# Reshaping a nanobody against YafY

The target was YafY, a DNA-binding transcriptional regulator from an unclassified Breznakia; the sequence may represent just one domain.

Target sequence: MRKDYRFFKLTRIPDIEMIDEYFVRDIPENIFERSDDFEMEMIQVTLLFDVSMRTRVFEKFEEEDIQIKEEGIYVYTEMPNNDLLDSYILSCGDKVKVITPDVVRTRIIEKAKKLLEKYNI

The binder was a 117-residue nanobody, numbered sequentially rather than by an antibody scheme.

Starting sequence: EVQLVESGGGLVQPGGSLRLSCVGSGRFFNYHKVGWYRQAPGQEPEFLARITQLGRTHYADSVKGRFTISRDLAKSTVYLQMDYLKPEDTAVYYCNARRWFGDDEAWGQGTQVTVSS

Folding the sequences together gives this model.
């Protein structure tokens, strides 16, 4: 079957190496269909990324959502207000800070406090 | 899996109008950002407009003021209203859907728009 070159040129090249990792493409679409977690509230978030994250930020977010400033890279985007967002933020380690909204900032802070407690700090 | 179907293309005279539709299927379509792109033969694809789930819009300078993107969540449909069409708007128009960040992406098959006297 012939590969459609236009679609590869039009798409943001989404980790083609990850697409070659077969198990990533097998994540079921219905992972968002949990009985009590199905509805996703979308909220606007402001994230401040360390400048070392530049390449990853431009791979993941639309250019119109990104502003590079002296203190780092600001991203103004919409995310689900749930554990999917928190997991993404935590996956970035100490290279991202939640600027707004406060509900997300508070959740991340509480998770960090609990993590420190597991290390007796 | 999200699937997209564009419609509404056709032949129109310069100065005319068309409204394109992008109908999404799949229960997560309404959580996707939807963009419109176009490509003429031998040219690179051109971004035109994007609308988010919360309704925030962004337009390329080349079409700002002439094109309007809108969204009907109940119909799982995104529209591109194109006014004051010019021969240079002749292209295949594609809609594209992405979740809140670019870890999956879907494209339609495209719809031809031809602006000619």
């Amino acid at each position: 079957m012939r590969k459609d070159y236009r679609f590869f040129k039009l798409t943001r090249i989404p980790d083609i190496e990850m697409i070659d990792e077969y198990f990533v493409r097998d994540i079921p679409e219905n992972i968002f269909e949990r009985s009590d977690d199905f509805e996703m509230e979308m909220i606007q978030v402001t994230l401040l990324f360390d400048v070392s994250m530049r390449t990853r930020v431009f791979e993941k977010f639309e250019e119109e959502d990104i502003q590079i400033k002296e203190e780092g890279i600001y991203v103004y985007t919409e995310m689900p207000n749930n554990d999917l967002l928190d997991s993404y933020i935590l996956s970035c380690g100490d290279k991202v800070k939640v600027i707004t909204p406060d509900v997300v900032r508070t959740r991340i802070i509480e998770k960090a406090k609990k993590l420190l407690e597991k290390y007796n700090i | 899996e999200v699937q997209l179907v564009e419609s509404g293309g056709g032949l129109v005279q310069p100065g005319g109008s068309l409204r394109l539709s992008c109908v999404g299927s799949g229960r997560f379509f309404n959580y996707h950002k939807v963009g419109w792109y176009r490509q003429a033969p031998g040219q690179e694809p051109e971004f035109l407009a994007r609308i988010t789930q919360l309704g925030r819009t962004h337009y390329a300078d080349s079409v700002k003021g002439r094109f309007t993107i809108s969204r009907d969540l109940a119909k799982s449909t995104v529209y591109l209203q194109m006014d004051y069409l010019k021969p240079e708007d002749t292209a295949v128009y594609y809609c594209n859907a992405r979740r809140w960040f670019g870890d999956d992406e879907a494209w339609g098959q495209g719809t031809q728009v031809t602006v000619s006297s």

The site spanned target strands (M42 to Q44, E78 to P80), loops (F38 to M40, F61, E62) and helices (including K60, E64, L84 and Y88), mixing greasy and acidic side chains. All structures and binding effects here came from computation, not experiment.

Each round modified the incumbent, the best design so far, and was compared with it. Changes always name binder residues.

## Round 1: L54Q

L54, in CDR2, lay against target M42, I43 and E78, with a backbone hydrogen bond to E78. The L54Q variant was predicted to bind more weakly than the incumbent.

Glutamine kept the E78 contacts and hydrogen-bonded to the M42 backbone, but stopped packing against M42 and I43. A polar bond probably could not replace that hydrophobic contact.

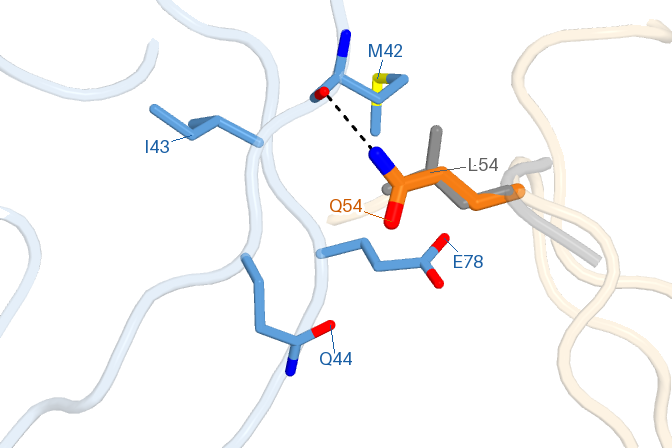
L54Q beside target M42, I43, Q44 and E78, with the old side chain gray, the new one orange and target residues blue. Only one of the repeated predictions is pictured each time, with dashes for its possible hydrogen bonds; the text goes by what most predictions agree on, which may be fewer bonds.

## Round 2: R50K

R50, in CDR2, formed salt bridges with target E62 and E64. R50K was classed as sharply lowering predicted affinity.

Lysine kept both bridges, though the pose shifted and binder K33 stopped packing against E62. Charge alone was apparently insufficient; arginine's reach and broad guanidinium group may have mattered.

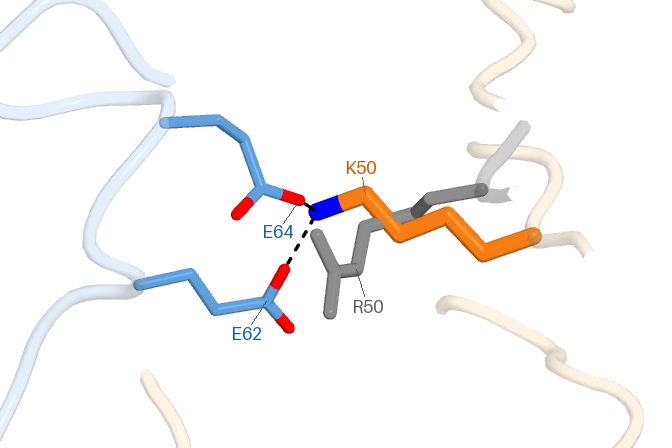
R50K with target E62 and E64.

## Round 3: F28Y, T52N and G102S

F28 (CDR1) touched target E33, F38 and M40, T52 (CDR2) hydrogen-bonded to E78, and G102 (CDR3) grazed K60. The resulting nanobody was modelled as a much looser binder than the incumbent.

Y28 found no stable contact, while N52 still bonded to E78 and S102 still grazed K60. Binder L54 and W100 also lost contacts. Reduced packing was a plausible cause, but no single change could be blamed.

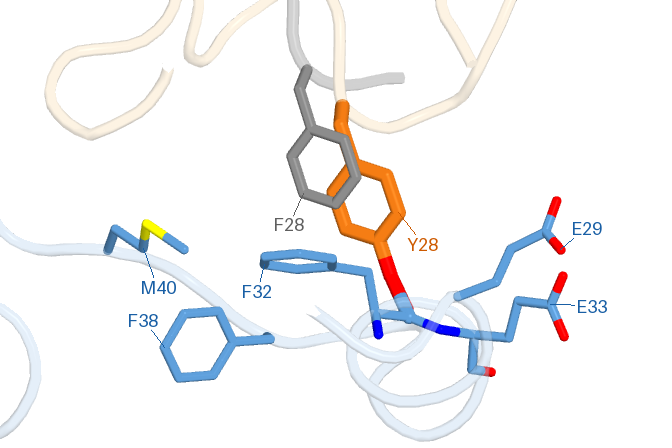
F28Y near target E33, F38 and M40.

## Round 4: T52P, R98K and F101L

T52 hydrogen-bonded to target E78. In CDR3, R98 paired with target E62 and F101 rested on K60 and M79. With these changes, the predicted interaction was reinforced, and all three were carried forward.

P52 packed against E78, K98 kept the salt bridge, and L101 nestled among target F61, M79 and Y88. Binder G55 gained a backbone hydrogen bond to E78, although R56 lost its bridge to target D65. Better hydrophobic fit may have helped, but this round could not apportion credit.

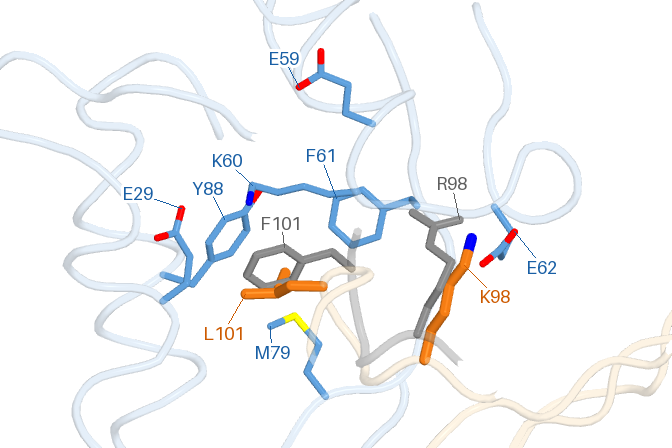
F101L and R98K near target K60, F61, E62, M79 and Y88.

## Round 5: H58N

H58, in CDR2, leaned on target E64. Introducing H58N was expected to leave binding about the same, and the incumbent stayed.

Asparagine made the same contact, suggesting that the ring was dispensable.

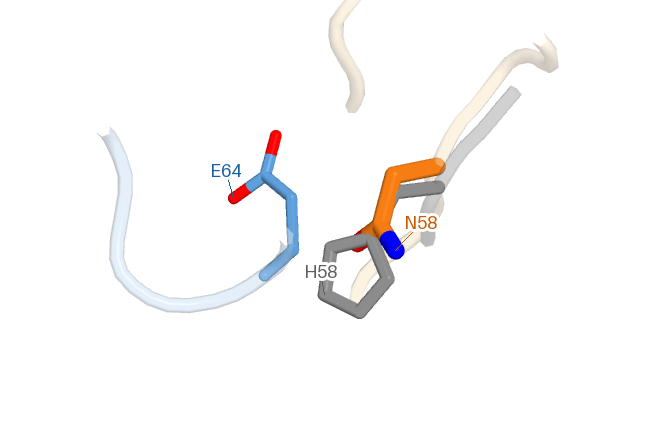
H58N beside target E64.

## Round 6: L101F

L101 sat among target F61, M79 and Y88. In the modelled complex, L101F bound far less favorably than the incumbent.

The restored phenylalanine retained only M79, although binder W100 regained target M42. This isolated reversal suggested that branched leucine fitted the patch better than a flat ring and contributed to the gain in round 4.

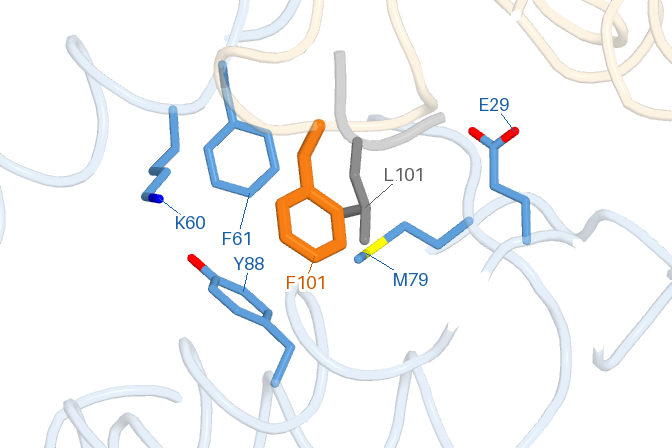
L101F near target F61, M79 and Y88.

## Round 7: R50G

R50 still bridged target E62 and E64. The R50G variant was predicted to bind far more weakly than the incumbent.

No reliable pose emerged, so new contacts could not be read. Glycine offered neither charge nor reach, presumably removing an anchor.

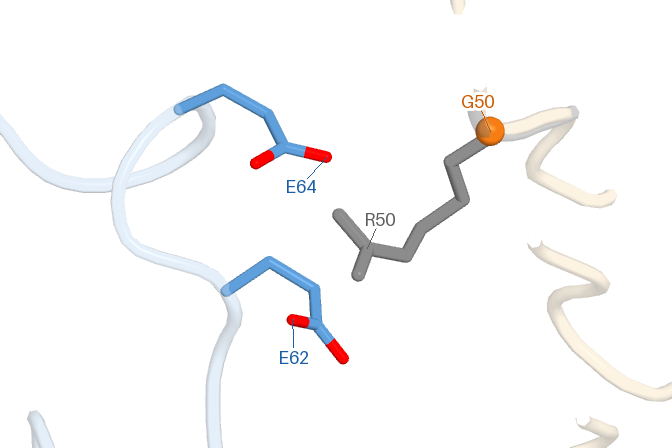
R50G laid onto the earlier design's pose, with target E62 and E64.

## Round 8: P52T, L101F and G102F

P52 touched target E78, L101 occupied its hydrophobic patch, and G102 shared a backbone-to-backbone hydrogen bond with target K60. The combination was classed as greatly lowering predicted affinity.

T52 hydrogen-bonded to E78, F101 moved to target F32, L84 and Y88, and F102 met L84. The K60 bond and binder G55's bond to E78 disappeared. Two added rings may have displaced CDR3, though L101F alone had already been costly.

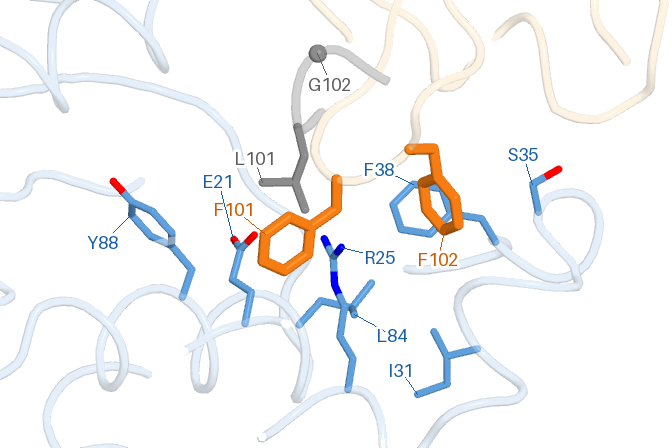
L101F and G102F near target L84 and Y88, with the old binder laid onto the new pose.

## Round 9: Y31L

Y31, in CDR1, lay against target M40 and M42 and hydrogen-bonded to the M40 backbone. Y31L yielded a looser predicted binder than the incumbent.

Leucine touched both methionines but lost the hydrogen bond, suggesting that tyrosine's hydroxyl added something packing could not.

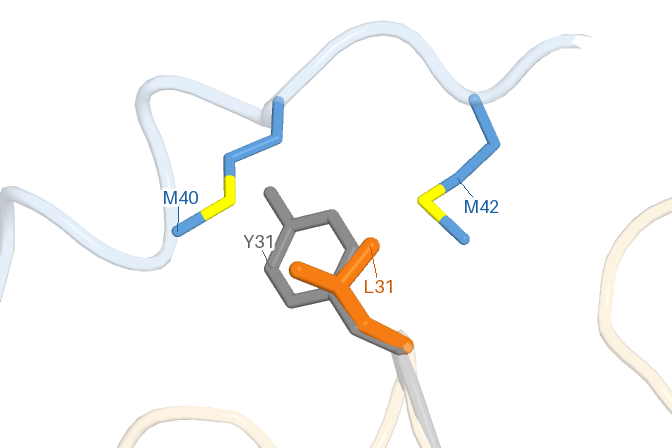
Y31L with target M40 and M42, the old binder laid onto the new pose.

## Round 10: G55L

G55, in CDR2, hydrogen-bonded through its backbone to target E78. The predicted interaction was essentially undisturbed by G55L, which was not kept.

Leucine preserved that bond and added packing against target Q44, T77 and E78, and binder L54 gained a backbone bond to Q44. However, binder G102 lost its bond to target K60, so gains and losses may have cancelled.

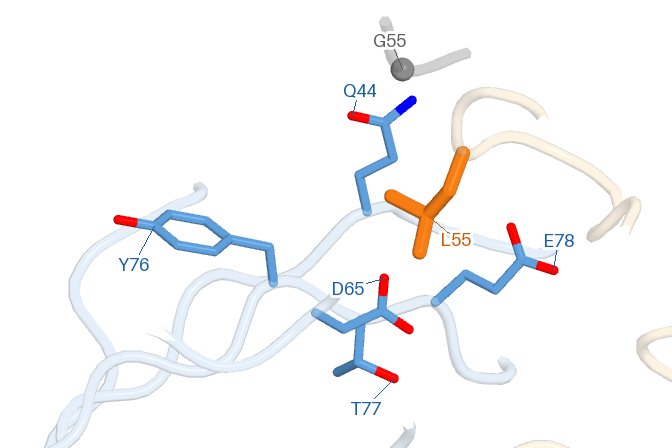
G55L beside target Q44, T77 and E78.

## Round 11: Q53D, L101W and G102Q

Q53, in CDR2, touched target M42 and made a backbone hydrogen bond to E78. L101 contacted target F61, M79 and Y88, and G102 bonded to K60. Introducing these changes was expected to lower binding drastically.

The variant had no dependable pose. An aspartate near acidic E78 or a bulky tryptophan at 101 could have been responsible, but neither was tested alone.

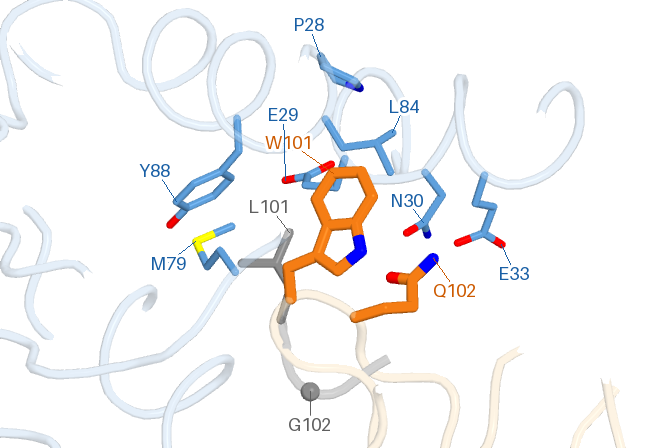
L101W and G102Q laid onto the earlier design's pose, near target M79, L84 and Y88.

## Round 12: Y31F, P52L and R99H

Y31 bonded to the target M40 backbone, P52 touched E78, and R99, in CDR3, had no lasting contact. In the model, this variant bound less favorably than the incumbent.

F31 spread across target F38, E39, M40 and M42 without the hydrogen bond, L52 touched E78, and H99 remained unengaged. Binder R56 and D103 gained salt bridges, while G55, W100 and L101 lost contacts. The missing hydroxyl echoed round 9, but its effect was not isolated.

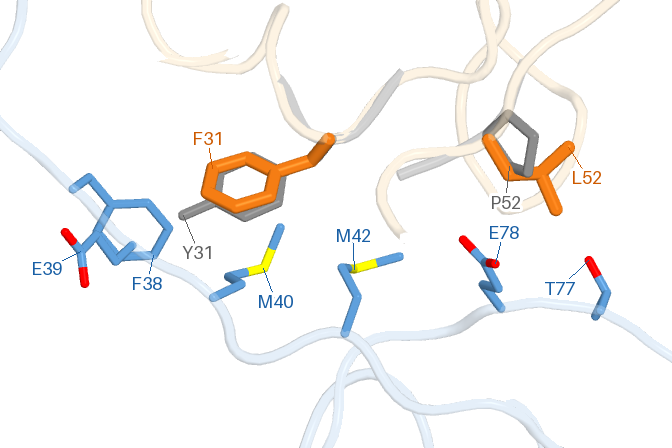
Y31F and P52L near target M40, M42 and E78, with the old binder laid onto the new pose.

## Round 13: R50Q, R99G and L101Y

R50 paired with target E62 and E64, R99 had no stable partner, and L101 lay among target F61, M79 and Y88. The variant was predicted to bind much more weakly than the incumbent.

No trustworthy pose was found. Losing arginine at 50 and placing a ring at 101 both resembled earlier setbacks, so either might have sufficed.

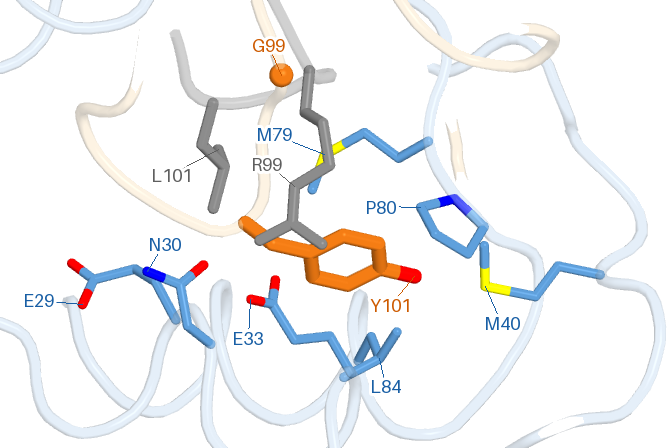
L101Y and R99G laid onto the earlier design's pose, near target M40, M79, P80 and L84.

## Round 14: L54I

L54 now touched target M42, I43, Q44 and E78, with its backbone bonded to E78. L54I was classed as enhancing predicted affinity and joined the incumbent.

Isoleucine kept everything except the Q44 contact, so the contacts did not explain the gain. Its beta-branched shape may have steadied the backbone against the target strands while remaining hydrophobic.

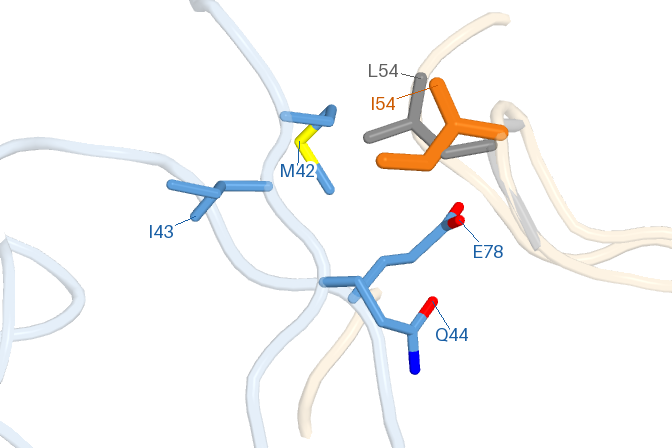
L54I with target M42, I43, Q44 and E78, the old binder laid onto the new pose.

## Round 15: L101P

L101 again rested on target F61, M79 and Y88. L101P produced a far looser predicted binder than the incumbent.

Proline traded all three for packing against target L84 and a backbone hydrogen bond to K60. Binder Y31 and P52 also lost contacts. The short, rigid residue probably left the patch unfilled and reshaped the loop.

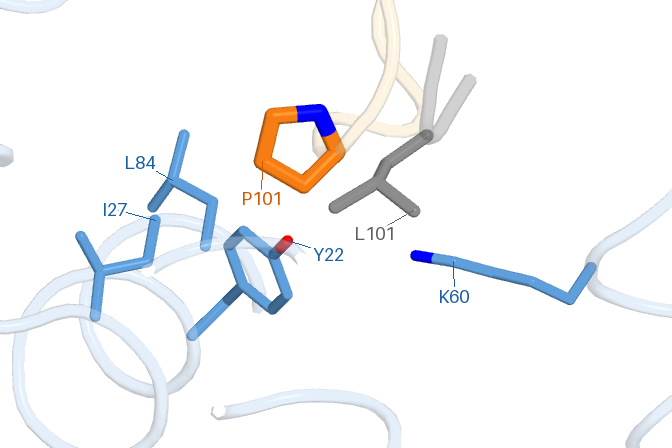
L101P near target K60 and L84, with the old binder laid onto the new pose.

## Round 16: P52T, Q53L and L101F

P52 and Q53 engaged target E78, Q53 also touched M42, and L101 held its usual patch. With these changes, the predicted interaction was severely undermined.

T52 hydrogen-bonded to E78, L53 kept only M42, and F101 touched target K60 and Y88. Binder F28, Y31 and I54 each lost a methionine contact. L101F was a likely contributor, although the other changes could not be cleared.

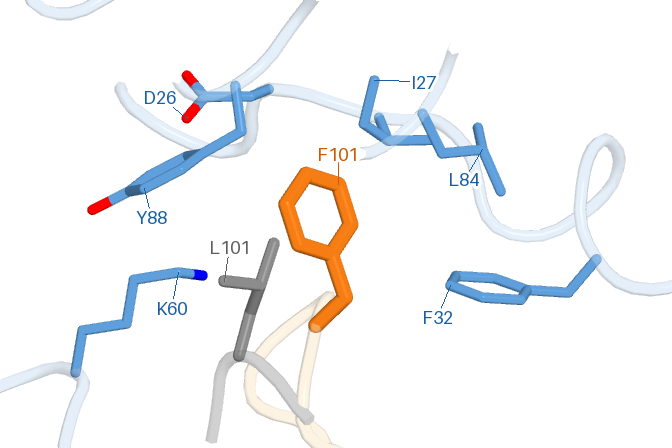
L101F near target K60, L84 and Y88, with the old binder laid onto the new pose.

## The resulting design

The best design came from round 14 and carried T52P, L54I, R98K and F101L. It was predicted to bind far better than the start, with a confidently modelled interface.

Final sequence: EVQLVESGGGLVQPGGSLRLSCVGSGRFFNYHKVGWYRQAPGQEPEFLARIPQIGRTHYADSVKGRFTISRDLAKSTVYLQMDYLKPEDTAVYYCNAKRWLGDDEAWGQGTQVTVSS

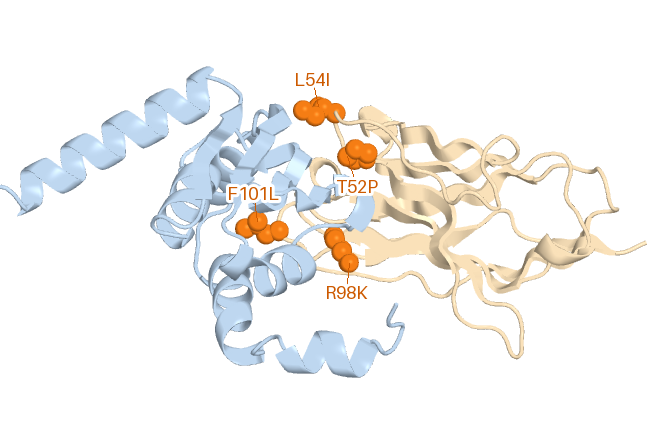
The whole final complex, with the target pale blue, the binder pale orange and side chains differing from the start as orange spheres.

## What this target wants

The predictions favored arginine at binder position 50, bridging target E62 and E64, with K98 also meeting E62. They favored leucine at 101 against target F61, M79 and Y88, beside W100, which covered M40, M79, P80 and L84 but was never varied.

Along the target strands, the favored arrangement put hydrophobic isoleucine at 54 against M42 and I43, with the backbones of binder residues 53 to 55 bonding to E78. Tyrosine at 31 combined methionine packing with a hydrogen bond to the M40 backbone. Binder F28, P52, Q53, K98 and G102 belonged to this arrangement, but were never tested singly.

The predictions argued against replacing R50, even with lysine, against aromatics or proline at 101, against glutamine at 54, and against giving up tyrosine at 31. Leucine at 55 and asparagine at 58 were tolerated, but brought no predicted gain.